Engineer: What is the target?

Analyst: A legume protein containing a Bet v I/major latex protein domain. The site spans an exposed strand and a neighboring helix. All structures and outcomes here are computed, not measured, and may be mistaken.

Engineer: Here is the target sequence: MSLVGKISTEIGVHATAAKWFNLFATKLHHVQNLTDRVHGTKLHHGEDWHHNESIKHWTYTIDGKVTTCQERIESVDEANKTIIYKLFNGDIDQQFKHFKLIFQAIEKNDGGAIIKWTIEYEKVADEVDPPYGYIEYVHKCTRDIDAHLLKA

The starting minibinder is: MYTLKELLKIAPEKLAGSDKQLEIEASDDDDGDDDIYAYHITKKDGTIYIRRADDPDTTISIKL

How do they meet?

Analyst: The binder's fourth strand pairs with the target strand running from K6 to G12. Its first helix lies against the target helix bearing Y132, I135, E136, H139 and R143.

Engineer: The first trial is T58→Q/T59→L/I60→L. Binder T59 hydrogen-bonds with target T9 and E10, I60 rests against I135 and H139, and T58 grazes E10, G12 and H139. What happens?

Analyst: It ranks far worse, and the binder cannot be placed reliably. All three original residues are beta-branched, which suits a strand, so replacing them may weaken the pairing. No single mutation can be blamed.

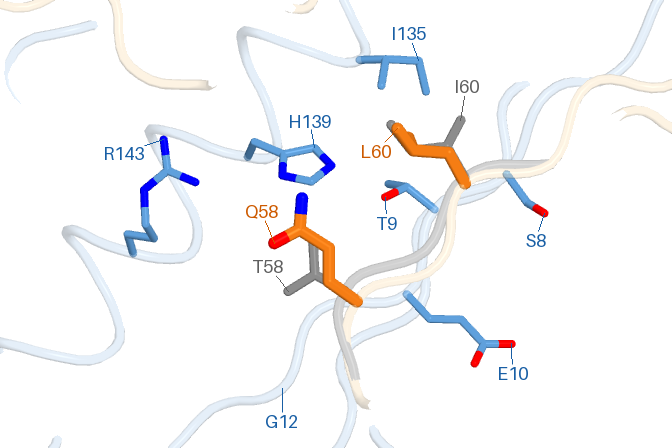
I60→L and T58→Q near target T9, E10, I135 and H139, with old side chains gray, new ones orange and target residues blue. Here and below, any dashes link polar atoms that lie close in one sampled model; the discussion ignores those that don't recur across predictions.

Engineer: What about K9→R/P12→W in the binder's helix? K9 forms a salt bridge with target D129 and contacts Y132, which P12 brushes.

Analyst: The calculation disfavors the pair. R9 keeps Y132 but loses the salt bridge, and W12 adds little contact despite its size. Binder I62 and L64 also lose contacts, so the bulkier residues may shift the fit.

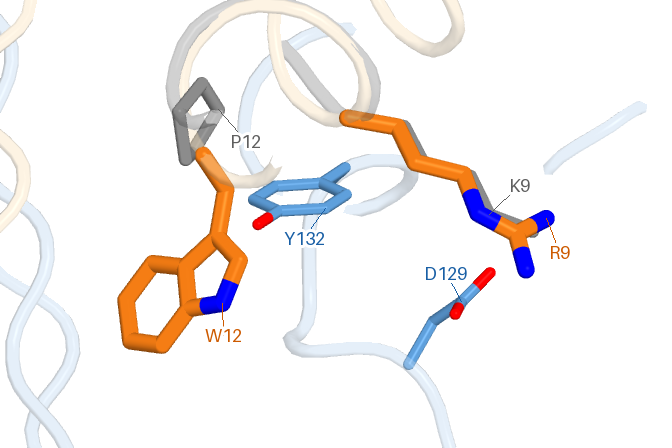
K9→R and P12→W beside target D129 and Y132.

Engineer: Binder R52, in the third strand, sits near target R143, another positive charge. How does R52→N fare?

Analyst: It ranks about the same, and the parent sequence stays. N52 has no lasting target contact. Relief from repulsion may be offset elsewhere, since binder D57 loses its backbone bond to target G12 and I60 leaves I135.

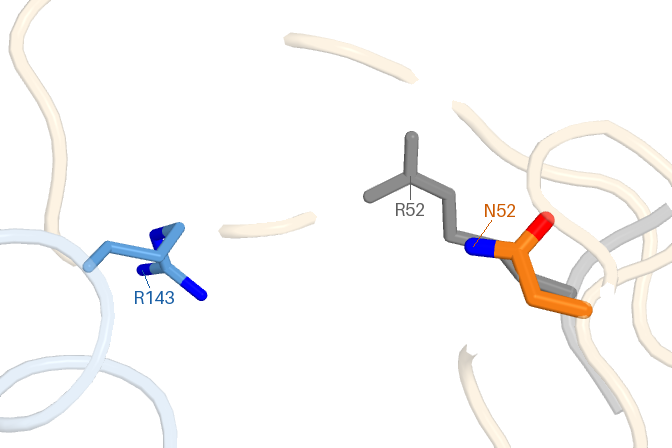
R52→N near target R143.

Engineer: And L8→V? This binder helix residue lies against target Y132 and I135.

Analyst: That is predicted to be harmful. V8 reaches only Y132, and binder I60 and I62 lose some packing. Valine is probably too short to fill this hydrophobic patch, and it suits helices less well.

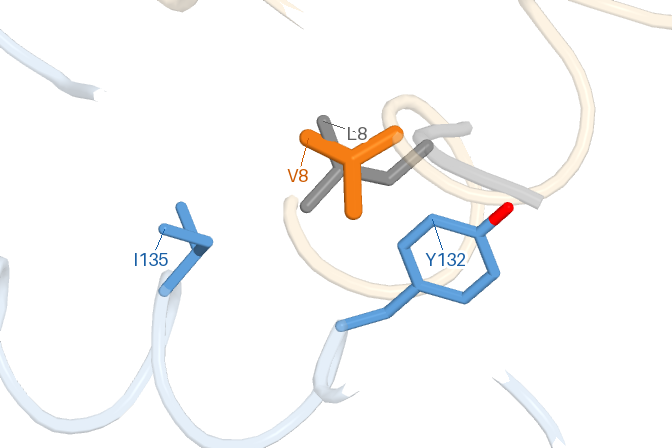
L8→V beside target Y132 and I135.

Engineer: The binder's terminal L64 touches target P130. What does L64→Y do?

Analyst: It ranks worse. Y64 finds no stable partner, and binder I62 loses target Y132. The larger ring may fit poorly here and disturb the end of the strand.

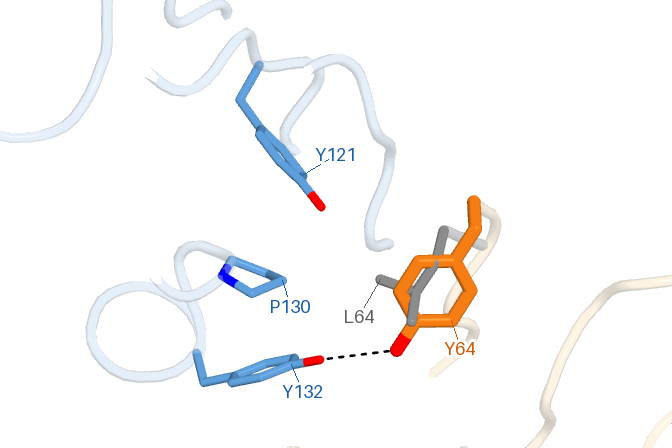
L64→Y with target Y121, P130 and Y132.

Engineer: How about T59→G/I62→V? Binder T59 bonds with target T9 and E10, while I62 nestles against I7 and Y132.

Analyst: The pair is predicted to be very damaging, leaving no trustworthy binding arrangement. Glycine may make the strand too flexible and valine may underfill the interface, but their effects cannot be separated.

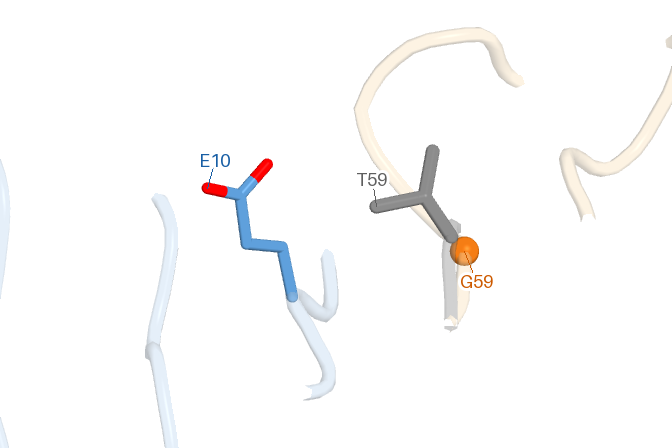
T59→G opposite target E10.

Engineer: Next is D34→G/S61→Q/K63→D. Binder D34 is in a loop with no regular target contact, while S61 and K63 pair through their backbones with target S8 and K6.

Analyst: This ranks better and becomes the parent sequence. Both backbone pairings persist, binder D63 forms a salt bridge with target K6, and binder D28 gains a hydrogen bond to R143. G34 remains uninvolved with the target. Placing an acid opposite a lysine plausibly helps, though the credit belongs to the set.

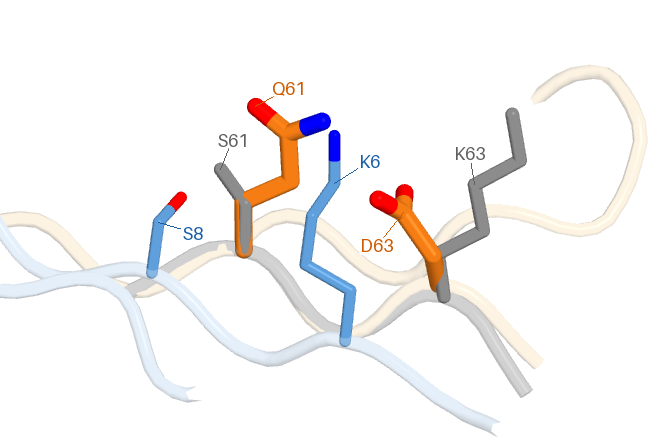
K63→D and S61→Q opposite target K6 and S8.

Engineer: In that parent, binder loop residue D30 has a salt bridge with target R37 but also lies against the acidic E136. What comes of D30→P?

Analyst: It is predicted to bind more tightly and is carried forward. P30 sits against target E136 and K140, while binder L4 and K5 gain backbone hydrogen bonds to E136. Removing the nearby negative charge may free E136 to cap the start of the binder's helix, outweighing the lost salt bridge. Proline may also stiffen the loop.

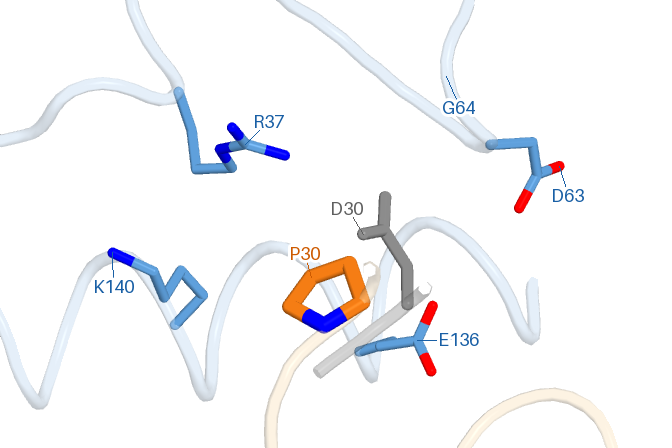
D30→P among target R37, E136 and K140.

Engineer: Its neighbor, binder D31, only skims target R37. What about D31→Q?

Analyst: The mutation is predicted to be harmless, with no gain, so it is not kept. Q31 lightly brushes target R37, T61 and G64, suggesting a position too peripheral to matter much.

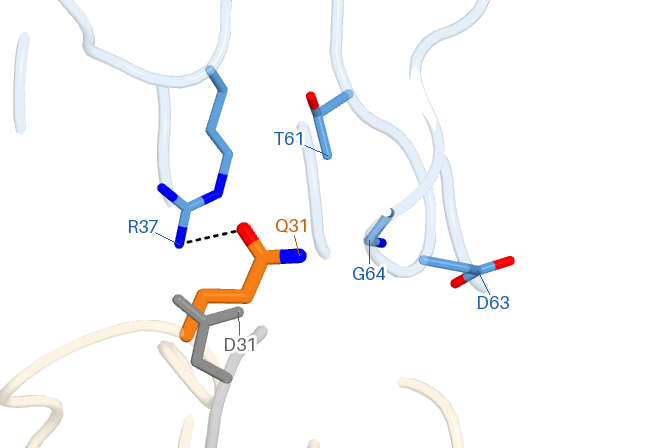
D31→Q near target R37, T61 and G64.

Engineer: Consider K5→E/D63→N in the binder. K5 forms a salt bridge with the target's own D63 and contacts Y132, G133 and E136. Binder D63 lies against target K6, paired through the backbone.

Analyst: This version is predicted to bind more weakly. E5 puts a negative charge beside target D63, and the helix's backbone bonds to E136 disappear. N63 retains its contacts with K6. Repulsion at position 5 is the likelier cause, although it is not isolated.

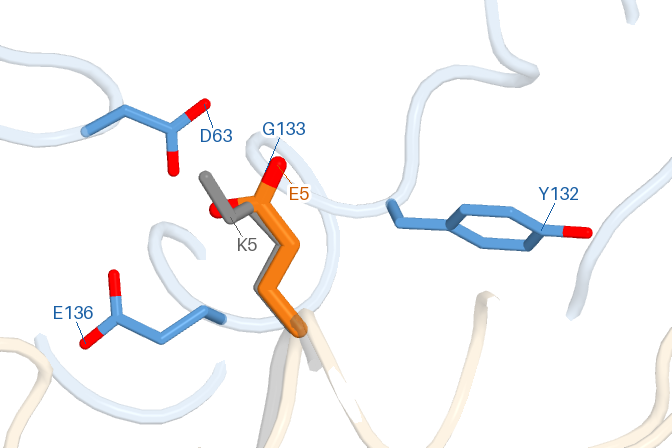
K5→E among target D63, Y132, G133 and E136.

Engineer: What of P12→V/D28→E? Binder P12 only just reaches target Y132, and D28, in a loop, forms a salt bridge with R143.

Analyst: The calculation favors the pair, which gives the new parent sequence. V12 makes fuller contact with Y132, E28 keeps the salt bridge, and binder T58 gains a hydrogen bond to R143, though some packing elsewhere is lost. Better coverage of the tyrosine or the longer acid's reach could be responsible.

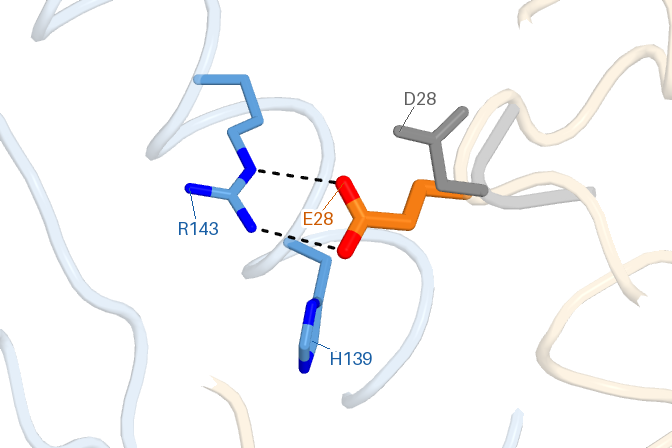
D28→E near target H139 and R143.

Engineer: Now T3→S/D57→E/Q61→T. Binder T3 hydrogen-bonds to target E136, and Q61 pairs with S8. D57 has a backbone bond to G12, a salt bridge with K108 and contact with I114.

Analyst: The ranking is essentially unchanged, so the parent stays. S3 loses the hydrogen bond, while T61 keeps the pairing. E57 keeps the salt bridge and trades the backbone bond for more packing. These small changes may balance out.

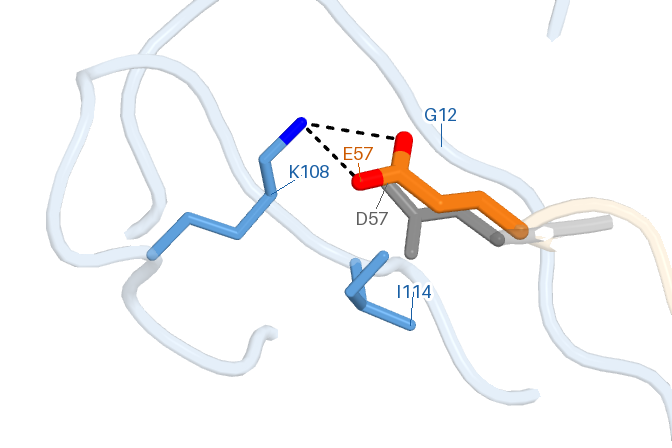
D57→E beside target G12, K108 and I114.

Engineer: Binder L4 lies against target E136 and H139, and its backbone bonds to E136. How does L4→Q do?

Analyst: It ranks far worse. Q4 makes only glancing contact with I135, E136 and H139, and binder positions 3 to 5 lose their hydrogen bonds to E136. Leucine's nonpolar side chain probably seats this end of the helix in a way polar glutamine cannot.

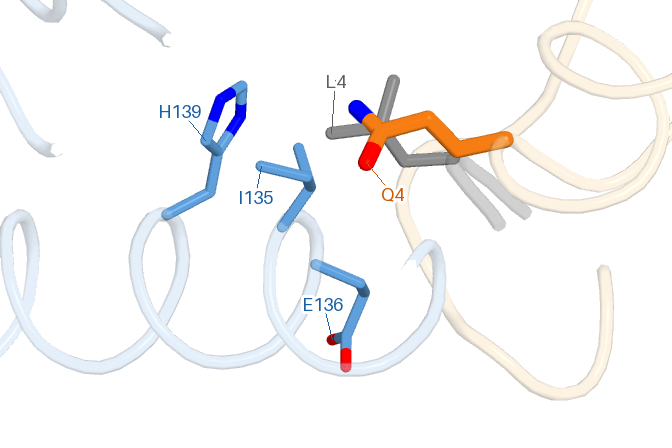
L4→Q beside target I135, E136 and H139.

Engineer: What about D57→E alone, where the binder meets target G12, K108 and I114?

Analyst: It is predicted to be tolerated, without benefit, and is not adopted. E57 again exchanges the backbone bond for packing and retains the salt bridge. Either acid seems able to reach K108.

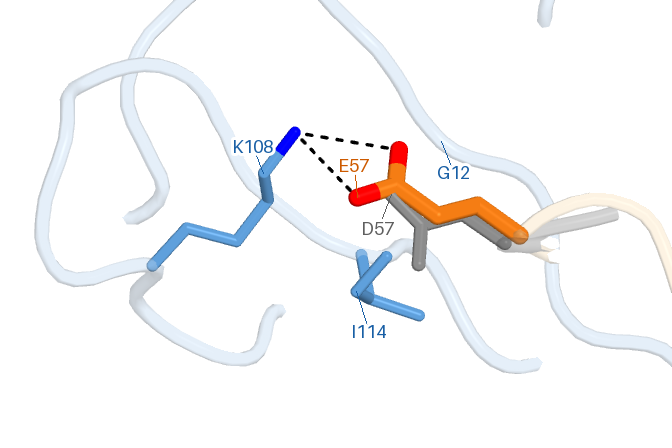
D57→E with target G12, K108 and I114.

Engineer: And Q61→T alone, at the binder position paired with target S8?

Analyst: It ranks level with the parent, which is retained. The pairing holds, and binder D63 and L64 regain contact with target K6 and P130. Because position 61 binds through its backbone, either side chain likely serves.

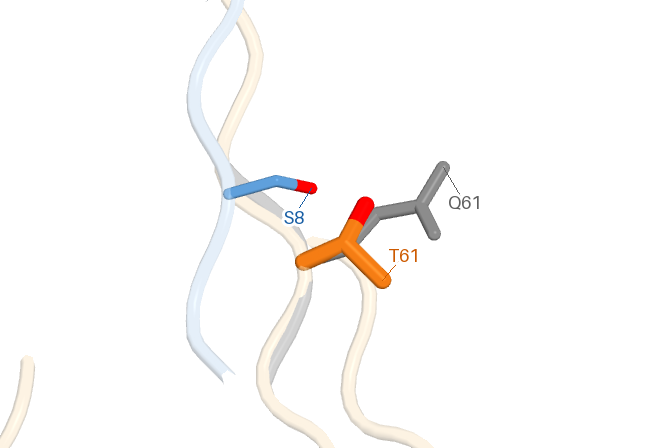
Q61→T opposite target S8.

Engineer: How does D35→P/D57→E compare? Binder loop residue D35 has no consistent target partner, while D57 meets target G12, K108 and I114.

Analyst: The calculation has no preference, and the parent stands. P35 makes no lasting contact either, and E57 keeps its salt bridge. That part of the loop probably contributes little to the interface.

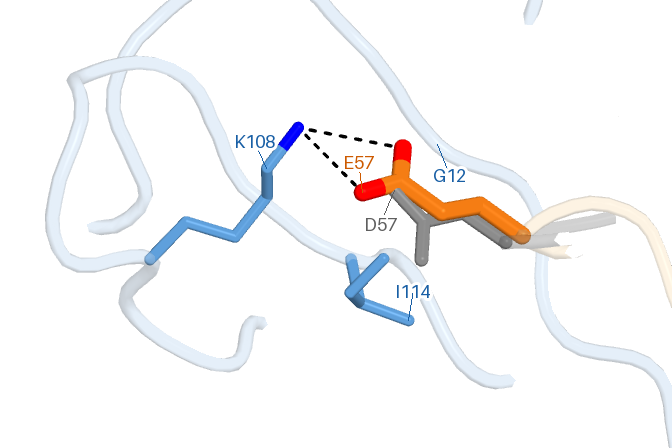
D57→E near target G12, K108 and I114.

Engineer: Then G17→N/D33→K/D57→E. Binder loop residues G17 and D33 lack stable target contacts, and D57 still bridges to target K108.

Analyst: These are predicted to be harmless but bring no improvement. N17 and K33 remain outside the interface, which may explain why even a charge reversal passes. E57 keeps both the salt bridge and the backbone bond to target G12.

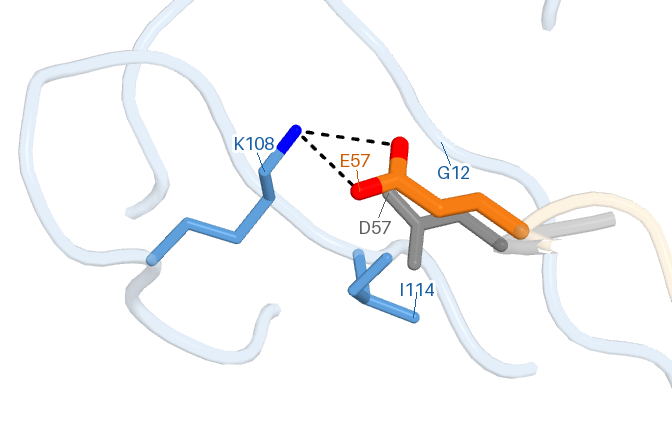
D57→E alongside target G12, K108 and I114.

Engineer: Which design ranks best overall?

Analyst: The one carrying P12→V/D28→E/D30→P/D34→G/S61→Q/K63→D. It ranks far better than the start, with a confidently predicted interface.

Its sequence is: MYTLKELLKIAVEKLAGSDKQLEIEASEDPDGDGDIYAYHITKKDGTIYIRRADDPDTTIQIDL

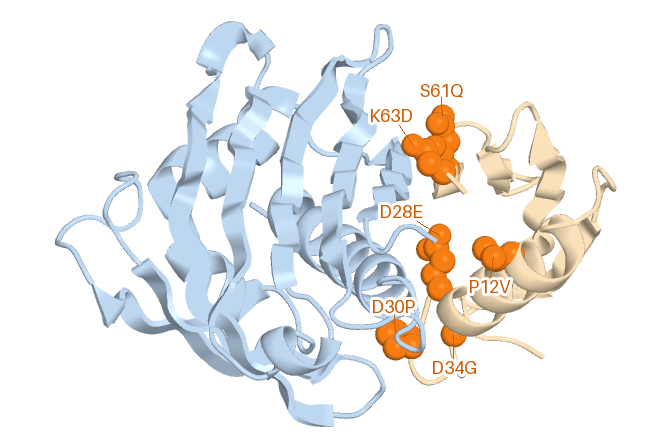
The whole final complex, with the target pale blue, the binder pale orange and side chains that differ from the start as orange spheres.

Engineer: So what does this target want from a binder?

Analyst: The predictions favor a strand paired with target K6 to G12, with binder T59, I60 and I62 preserved and position 61 freer to vary. Beside it, they favor leucines at binder positions 4 and 8 covering the target helix around Y132, I135 and H139. Valine at 12 may add to that coverage.

Around this core, the best design places binder lysines 5 and 9 opposite target D63 and D129, and acids at 28, 57 and 63 opposite target R143, K108 and K6, though several of these are supported only in combination. Proline is favored over aspartate at 30, beside target E136.

The predictions argue against glutamine at binder position 4, a shorter side chain at 8 and tyrosine at 64. Combined mutations also caution against an acid at 5, extra bulk at 9 and 12, and stripping beta-branched residues from the pairing strand.